Nanobody recognition of a VapC ribonuclease

The target was a VapC toxin family PIN domain ribonuclease from Desulfurobacterium: MLKFFLDSSFIVELLKGNKIAKEINSLLIESEEILLFYNHIVLSEVIYQLHFKRNLRLSLIEEILNEFILLDLNQATKDLALRYMKKYNLKPNDAFILATCKHYSVPNLISLDSDFQVACKKEEIVLINSAEELKRILSLT

The starting nanobody, numbered sequentially along its chain like the target, was: QVQLVESGGGLVQVGGSLRLSCVVSGSDASPVFVGWYRQAPGKRREMVADITFEGKTDYAGSVKGRFTISRDNAKKTSYLQMNNVKPEDTGVYYCRLEWFSGYWGQGTQVTVSS

A model of the two together, with the target as the first chain:
Amino acid sequence: MLKFFLDSSFIVELLKGNKIAKEINSLLIESEEILLFYNHIVLSEVIYQLHFKRNLRLSLIEEILNEFILLDLNQATKDLALRYMKKYNLKPNDAFILATCKHYSVPNLISLDSDFQVACKKEEIVLINSAEELKRILSLT
Amino acid sequence: QVQLVESGGGLVQVGGSLRLSCVVSGSDASPVFVGWYRQAPGKRREMVADITFEGKTDYAGSVKGRFTISRDNAKKTSYLQMNNVKPEDTGVYYCRLEWFSGYWGQGTQVTVSS
Repeated sequence: MLKFFLDSSFIVELLKGNKIAKEINSLLIESEEILLFYNHIVLSEVIYQLHFKRNLRLSLIEEILNEFILLDLNQATKDLALRYMKKYNLKPNDAFILATCKHYSVPNLISLDSDFQVACKKEEIVLINSAEELKRILSLT
Repeated sequence: QVQLVESGGGLVQVGGSLRLSCVVSGSDASPVFVGWYRQAPGKRREMVADITFEGKTDYAGSVKGRFTISRDNAKKTSYLQMNNVKPEDTGVYYCRLEWFSGYWGQGTQVTVSS
């Protein structure tokens, strides 16, 4: 069972019709035995970008996100996020996303945000920002 | 539970026109991000056109300038207008909602004859 964390940049760009995000999504839809995760940071960012900035109804955003598994923030993710902010100079939201991946042992992060590049490498989390990289991960079973 | 029903397929002569419809029903679902796909006999399903929340359209190169995707949110319907059809446009046409769950319709057959 392969596990992937979905960053808000991927979800927002998919729904805006970004070509890279659409290619990634097509591979995910055709895949079996995968789990897709998000957290409250991603939820907040998606709602802001799609509802408040683009007038998408909250009920539709909720329906889209209901396909994914919500991972809770807790004391451990807070502590780890603060360490990641210091260690990698990550913005708070990115640090919480990376900390959630690490704490819940989700080894793959789907994100179109290049700010994750160095931190993901150092923390042994695979940053997936293209269909080619996703195909490589899916082929490893 | 979201359902998609395609209609409007059939037999059309080369150079002719056909309009496909995709009606979306169920909960709050609507055709705000819809893709049209087609599958020719013995081939993989391929993207034909899509339309985003904001009305941005994208087309496969093989249909660009000949096909037009549109939607009517009040009727919860997406349309694919097929003009100047060619024999290679023959296949089963599907609509789907373009987020992860990938809800598909049953498909509608389009057959282009000379």

All structures and binding outcomes described here were computed, not measured.

1. With T52K in CDR2 and W99N in CDR3, the candidate scored far below its parent, the starting design, and had no reliable pose. Binder Thr52 had only grazed target residues 15 to 17, while Trp99 had rested on target Ile64. Trading that large ring for a small amide plausibly cost nonpolar contact, though the added lysine could also have contributed.

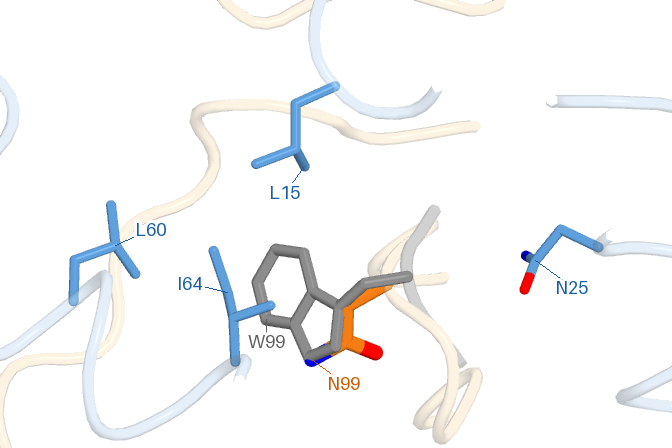
W99N near target Leu15 and Ile64, with the old side chain in gray, the new one in orange and target residues in blue. These views use one predicted model apiece and draw its polar contacts as dashes; the text follows the consensus of the predictions, so the two can differ.

2. F33Y in CDR1 and F100P in CDR3 made the modelled interface deteriorate. Binder Tyr33 kept the phenylalanine's packing on target Leu14 and Lys22 and added a hydrogen bond to the latter, but left Leu15. Pro100 lay against target Glu63 and Ile64, whereas Phe100 had only skimmed Glu67. Binder Asp28 lost its hydrogen bond to target Ser59. These mixed changes offered no clear explanation.

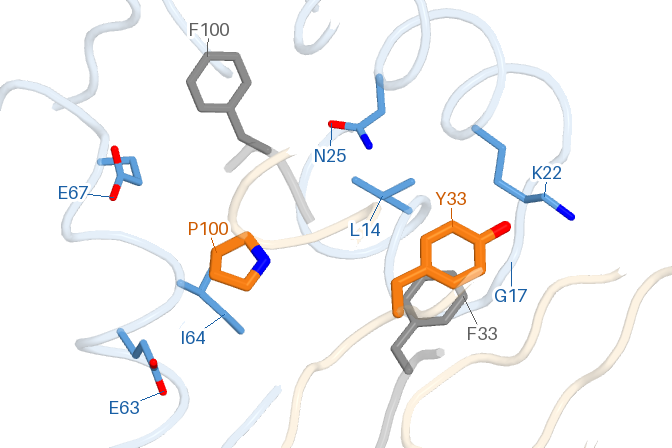
F100P and F33Y with target Leu14, Lys22, Glu63 and Ile64.

3. The candidate carrying S27G in CDR1 with F53V and D58Y in CDR2 ranked far worse. Binder Ser27 had hydrogen-bonded to target Glu63, Phe53 had covered target Leu15 and Leu56, and Asp58 had formed a salt bridge with target Lys22. A hydroxyl, a ring and a charge disappeared together, and no dependable pose remained to distinguish their effects.

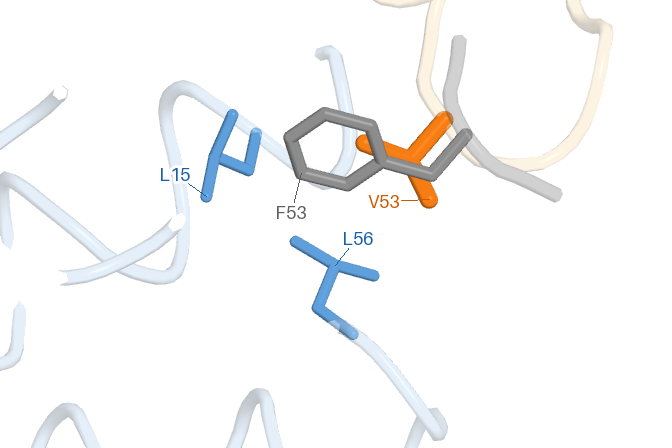
F53V beside target Leu15 and Leu56.

4. D28G, K56D and D58L likewise scored far below the parent, leaving the pose uncertain. Binder Asp28 had hydrogen-bonded to target Ser59, and Lys56 had brushed target Lys16. Neither glycine at 28 nor leucine at 58 could reproduce an aspartate's polar contacts, and the salt bridge to target Lys22 was again a possible contributor.

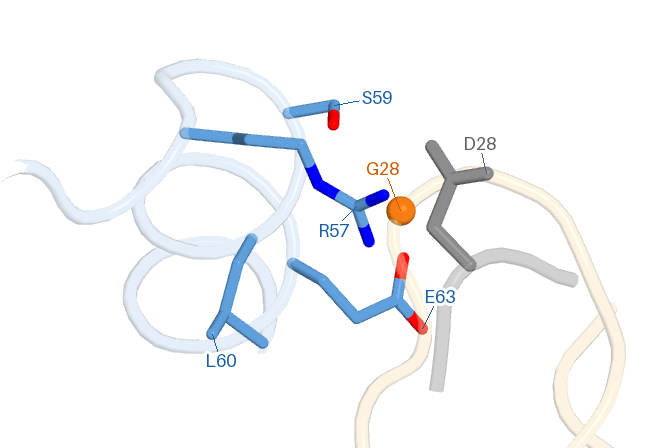
D28G near target Ser59, Leu60 and Glu63.

5. On introducing E98I and S101G in CDR3, the modelled interface improved, and this candidate became the parent. Binder Glu98 had scarcely met target Asn25, whereas Ile98 bonded to it through the backbone. Gly101, like the serine, only grazed target Glu67. Binder Phe100 now reached target Leu6 and Phe10, and framework Arg45 paired with target Glu30, although Phe33 left target Lys22. Shedding a charge and freeing the backbone may have let the loop settle onto nonpolar surface.

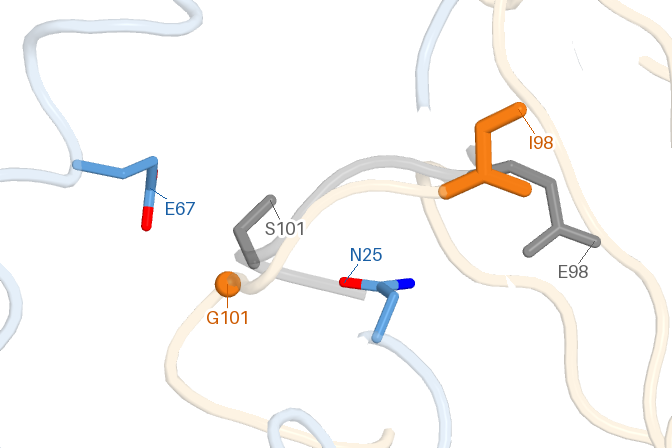
E98I and S101G with target Asn25 and Glu67.

6. A29L and F33T in CDR1, combined with F100P, ranked better and were carried forward. Binder Leu29 packed against target Leu60 and Glu63, where alanine had hardly reached Glu63. Thr33 gave up the ring's contacts with target Leu56 and Ile64 and only skimmed Leu15, which binder Trp99 now engaged. Pro100 retained target Phe10, Leu28, Leu36 and Phe68 from the phenylalanine's wider footprint. The same proline had met a different surface in candidate 2, so its value probably depended on the loop's placement.

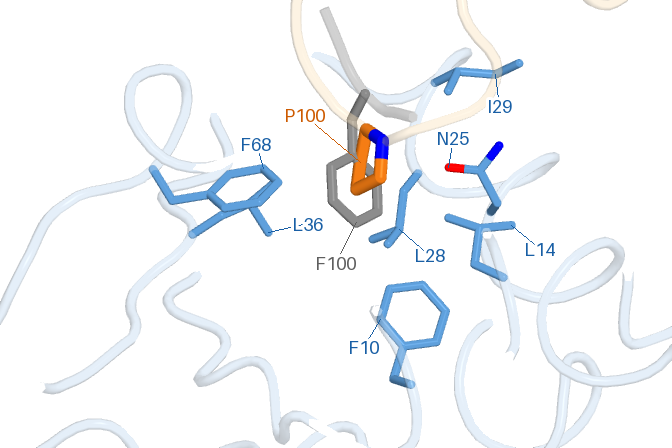
F100P among target Phe10, Leu28, Leu36 and Phe68.

7. The combination of F53Y, E54D and P100L scored far below the new parent and yielded no trustworthy pose. Binder Phe53 had lain on target Leu15, Arg54 and Leu56, Glu54 had paired with target Arg54, and Pro100 had occupied the patch around target Phe68. Though conservative in appearance, the edits added a hydroxyl, shortened an acid and released a backbone constraint, any of which might have mattered.

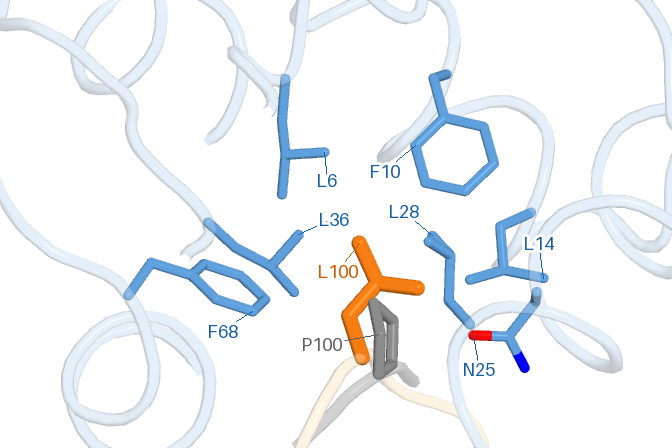
P100L near target Phe10, Leu28, Leu36 and Phe68.

8. D50H and F53T in CDR2, with G102R in CDR3, ranked far worse, again without a settled pose. Binder Asp50 had formed a salt bridge with target Lys22, which histidine was ill suited to preserve, and threonine was much smaller than the Phe53 ring. Binder Gly102 had made a backbone hydrogen bond to target Glu67, a close approach that arginine may have crowded.

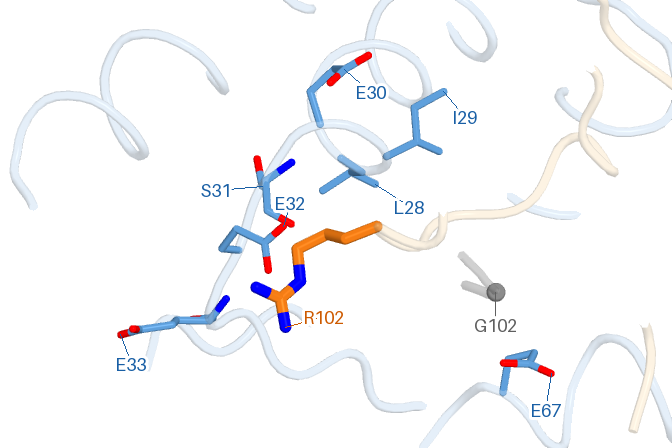
G102R, laid onto the parent's pose, near target Ile29, Glu30 and Glu67.

9. With D50G, I98G and P100N, the modelled interface deteriorated sharply and could not be located with confidence. Binder Asp50 had engaged target Lys22, Ile98 had packed on target Leu14 while bonding to Asn25, and Pro100 had faced nonpolar side chains. The loss of an ion pair and two hydrophobic contacts was a likely explanation.

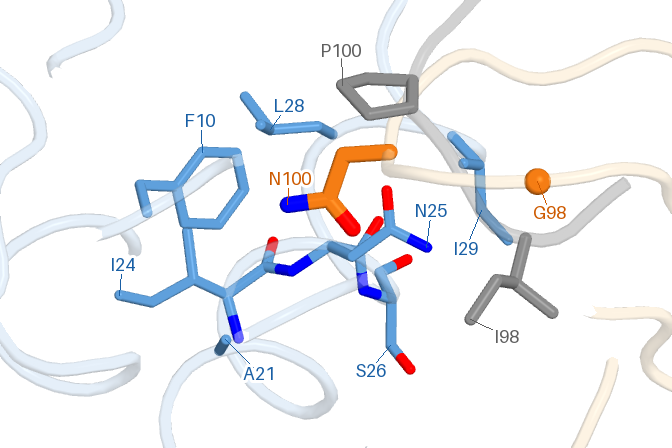
P100N and I98G, laid onto the parent's pose, near target Phe10, Asn25 and Leu28.

10. V32P, E54D and P100F produced a candidate that scored far below the parent, with its pose unresolved. Binder Val32 had made no lasting contact, but proline could have bent CDR1. Aspartate again shortened the binder's reach toward target Arg54. Phenylalanine at 100 had been accommodated in candidate 5, so its size alone seemed an inadequate explanation.

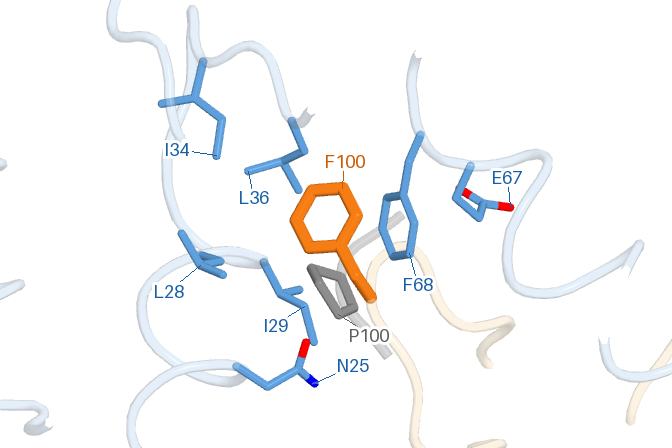
P100F near target Leu28, Leu36 and Phe68.

11. The candidate with V32A, T33L and I98W ranked far worse. Binder Ala32 gained contact with target Leu15, while Leu33 only brushed Leu14. Trp98 extended the isoleucine's packing from target Leu14 to Leu15 and Ile64 and hydrogen-bonded to Asn25. However, binder Trp99 lost target Leu15 and Arg45 lost target Glu30, suggesting that the new contacts displaced useful ones.

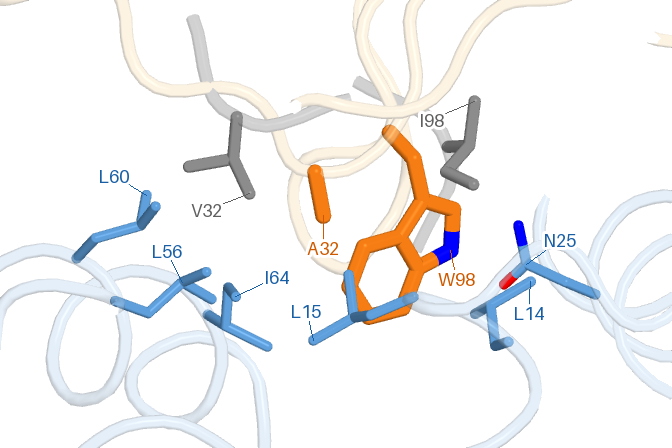
I98W and V32A with target Leu14, Leu15, Asn25 and Ile64.

12. After S30G, P31L and V32L in CDR1, the design scored above the parent and replaced it. Binder Ser30 had grazed target Leu60, but neither Gly30 nor position 31 made steady contact. Leu32 reached target Leu56 and Ile64, which valine had not held in the parent. Binder Thr33 also settled on target Leu15, and Thr52 on Lys16. A longer aliphatic side chain on a more flexible loop may have fitted this leucine-rich surface better.

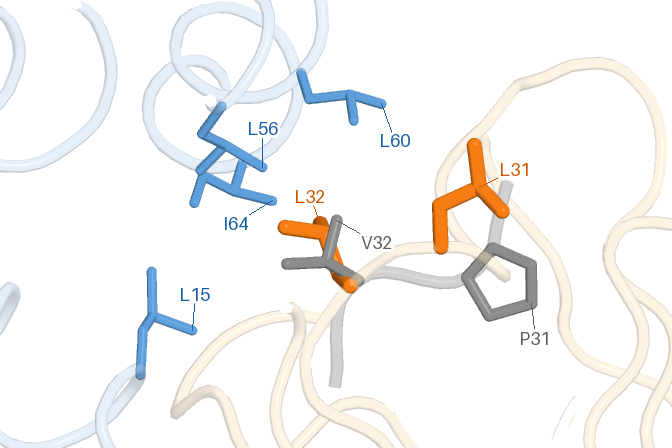
V32L and P31L near target Leu56, Leu60 and Ile64.

13. T52D, F53Y and P100W caused the modelled interface to deteriorate greatly. Binder Asp52 only skimmed target Lys16, on which threonine had packed. Tyr53 hydrogen-bonded to target Arg54 but lost the phenylalanine's contact with Leu50. Trp100 lay on target Glu67, away from the proline's Leu28, Leu36 and Phe68, perhaps because it was too bulky. Binder Leu32, Thr33 and Tyr37 also lost packing.

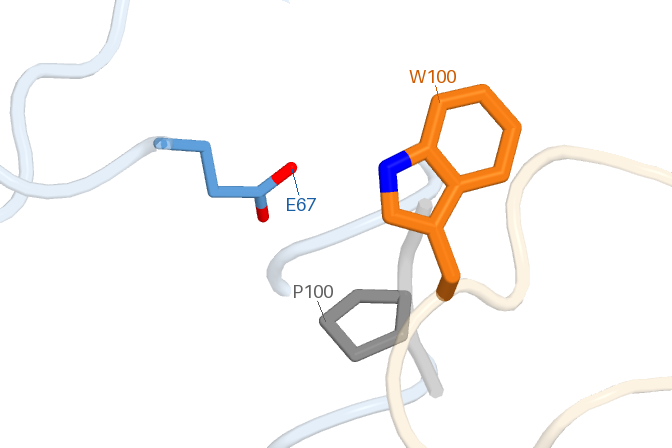
P100W beside target Glu67, with the parent laid onto the new pose.

14. D28I, R96F and G101R ranked worse than the parent. Binder Ile28 spread from the aspartate's contact with target Leu60 onto Ser59 and Glu63, Phe96 kept the arginine's packing on target Ile29, and Arg101 formed a salt bridge with target Glu67, which glycine had only grazed. Yet binder Leu29, Leu32 and Thr33 lost target Leu60, Leu56 and Leu15, respectively, which may have outweighed those gains.

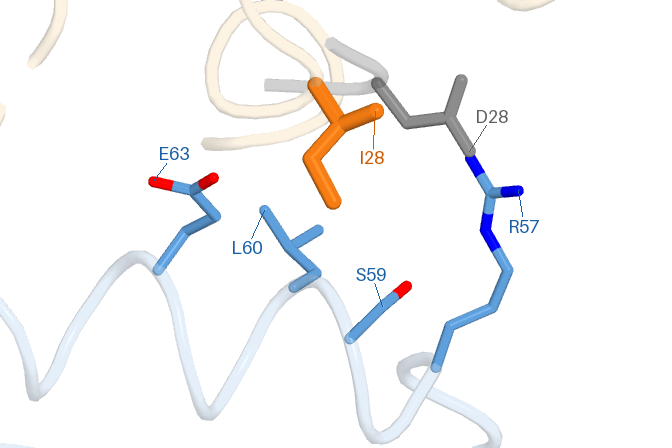
D28I with target Ser59, Leu60 and Glu63.

15. With D28E, R96S and P100I, the candidate scored far below the parent. Binder Glu28 exchanged packing on target Leu60 for a salt bridge with Arg57 and a backbone hydrogen bond to Glu63. Ile100 kept the proline's partners and added target Phe10 and Asn25. Ser96, however, no longer held target Ile29, binder Tyr37 also left it, and Arg45 lost target Glu30. Loosening this edge of the interface was a plausible cause.

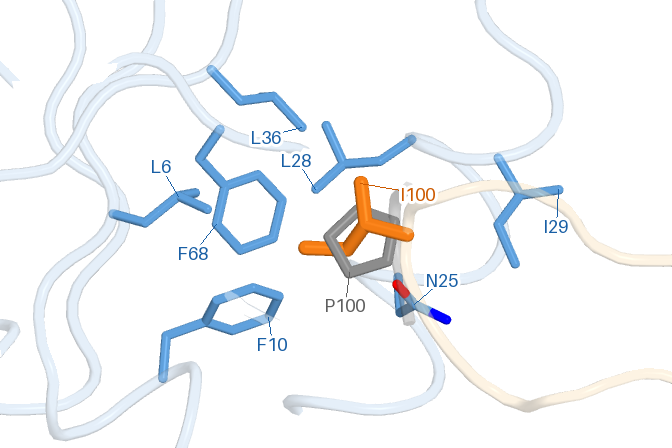
P100I among target Phe10, Asn25, Leu28, Leu36 and Phe68.

Candidate 12 was the best overall, ranking far better than the start with a confidently predicted interface. It carried A29L, S30G, P31L, V32L, F33T, E98I, S101G and F100P, giving the sequence: QVQLVESGGGLVQVGGSLRLSCVVSGSDLGLLTVGWYRQAPGKRREMVADITFEGKTDYAGSVKGRFTISRDNAKKTSYLQMNNVKPEDTGVYYCRLIWPGGYWGQGTQVTVSS

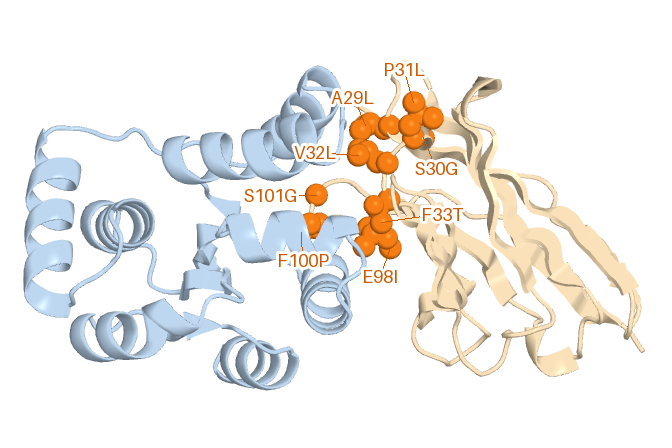
The final complex, with the target in pale blue, the binder in pale orange and side chains differing from the start as orange spheres.

The predictions favored broad nonpolar coverage of the target's helices. In CDR3, binder Trp99 contacted target Ile11, Leu15, Ile64, Leu65 and Phe68, flanked by aliphatic Ile98 on target Leu14 and compact Pro100 on target Leu28, Leu36 and Phe68. Binder leucines at 29 and 32, small Thr33 and aromatic Phe53 covered the surface around target Leu15, Leu56 and Leu60, while binder Tyr37, Arg96 and Trp104 gathered around target Ile29. Complementary charges completed the site: binder Asp50 and Asp58 for target Lys22, binder Glu54 for target Arg54, and binder Arg45 for target Glu30.

The predictions disfavored candidates that removed or shortened those acids, replaced Phe53 or Trp99, exchanged Pro100 once it was seated, or put arginine in place of the glycines at 101 and 102. Because edits always came in groups, these preferences remained inferences. The main thing to avoid was gaining a contact at one position while unseating established packing elsewhere.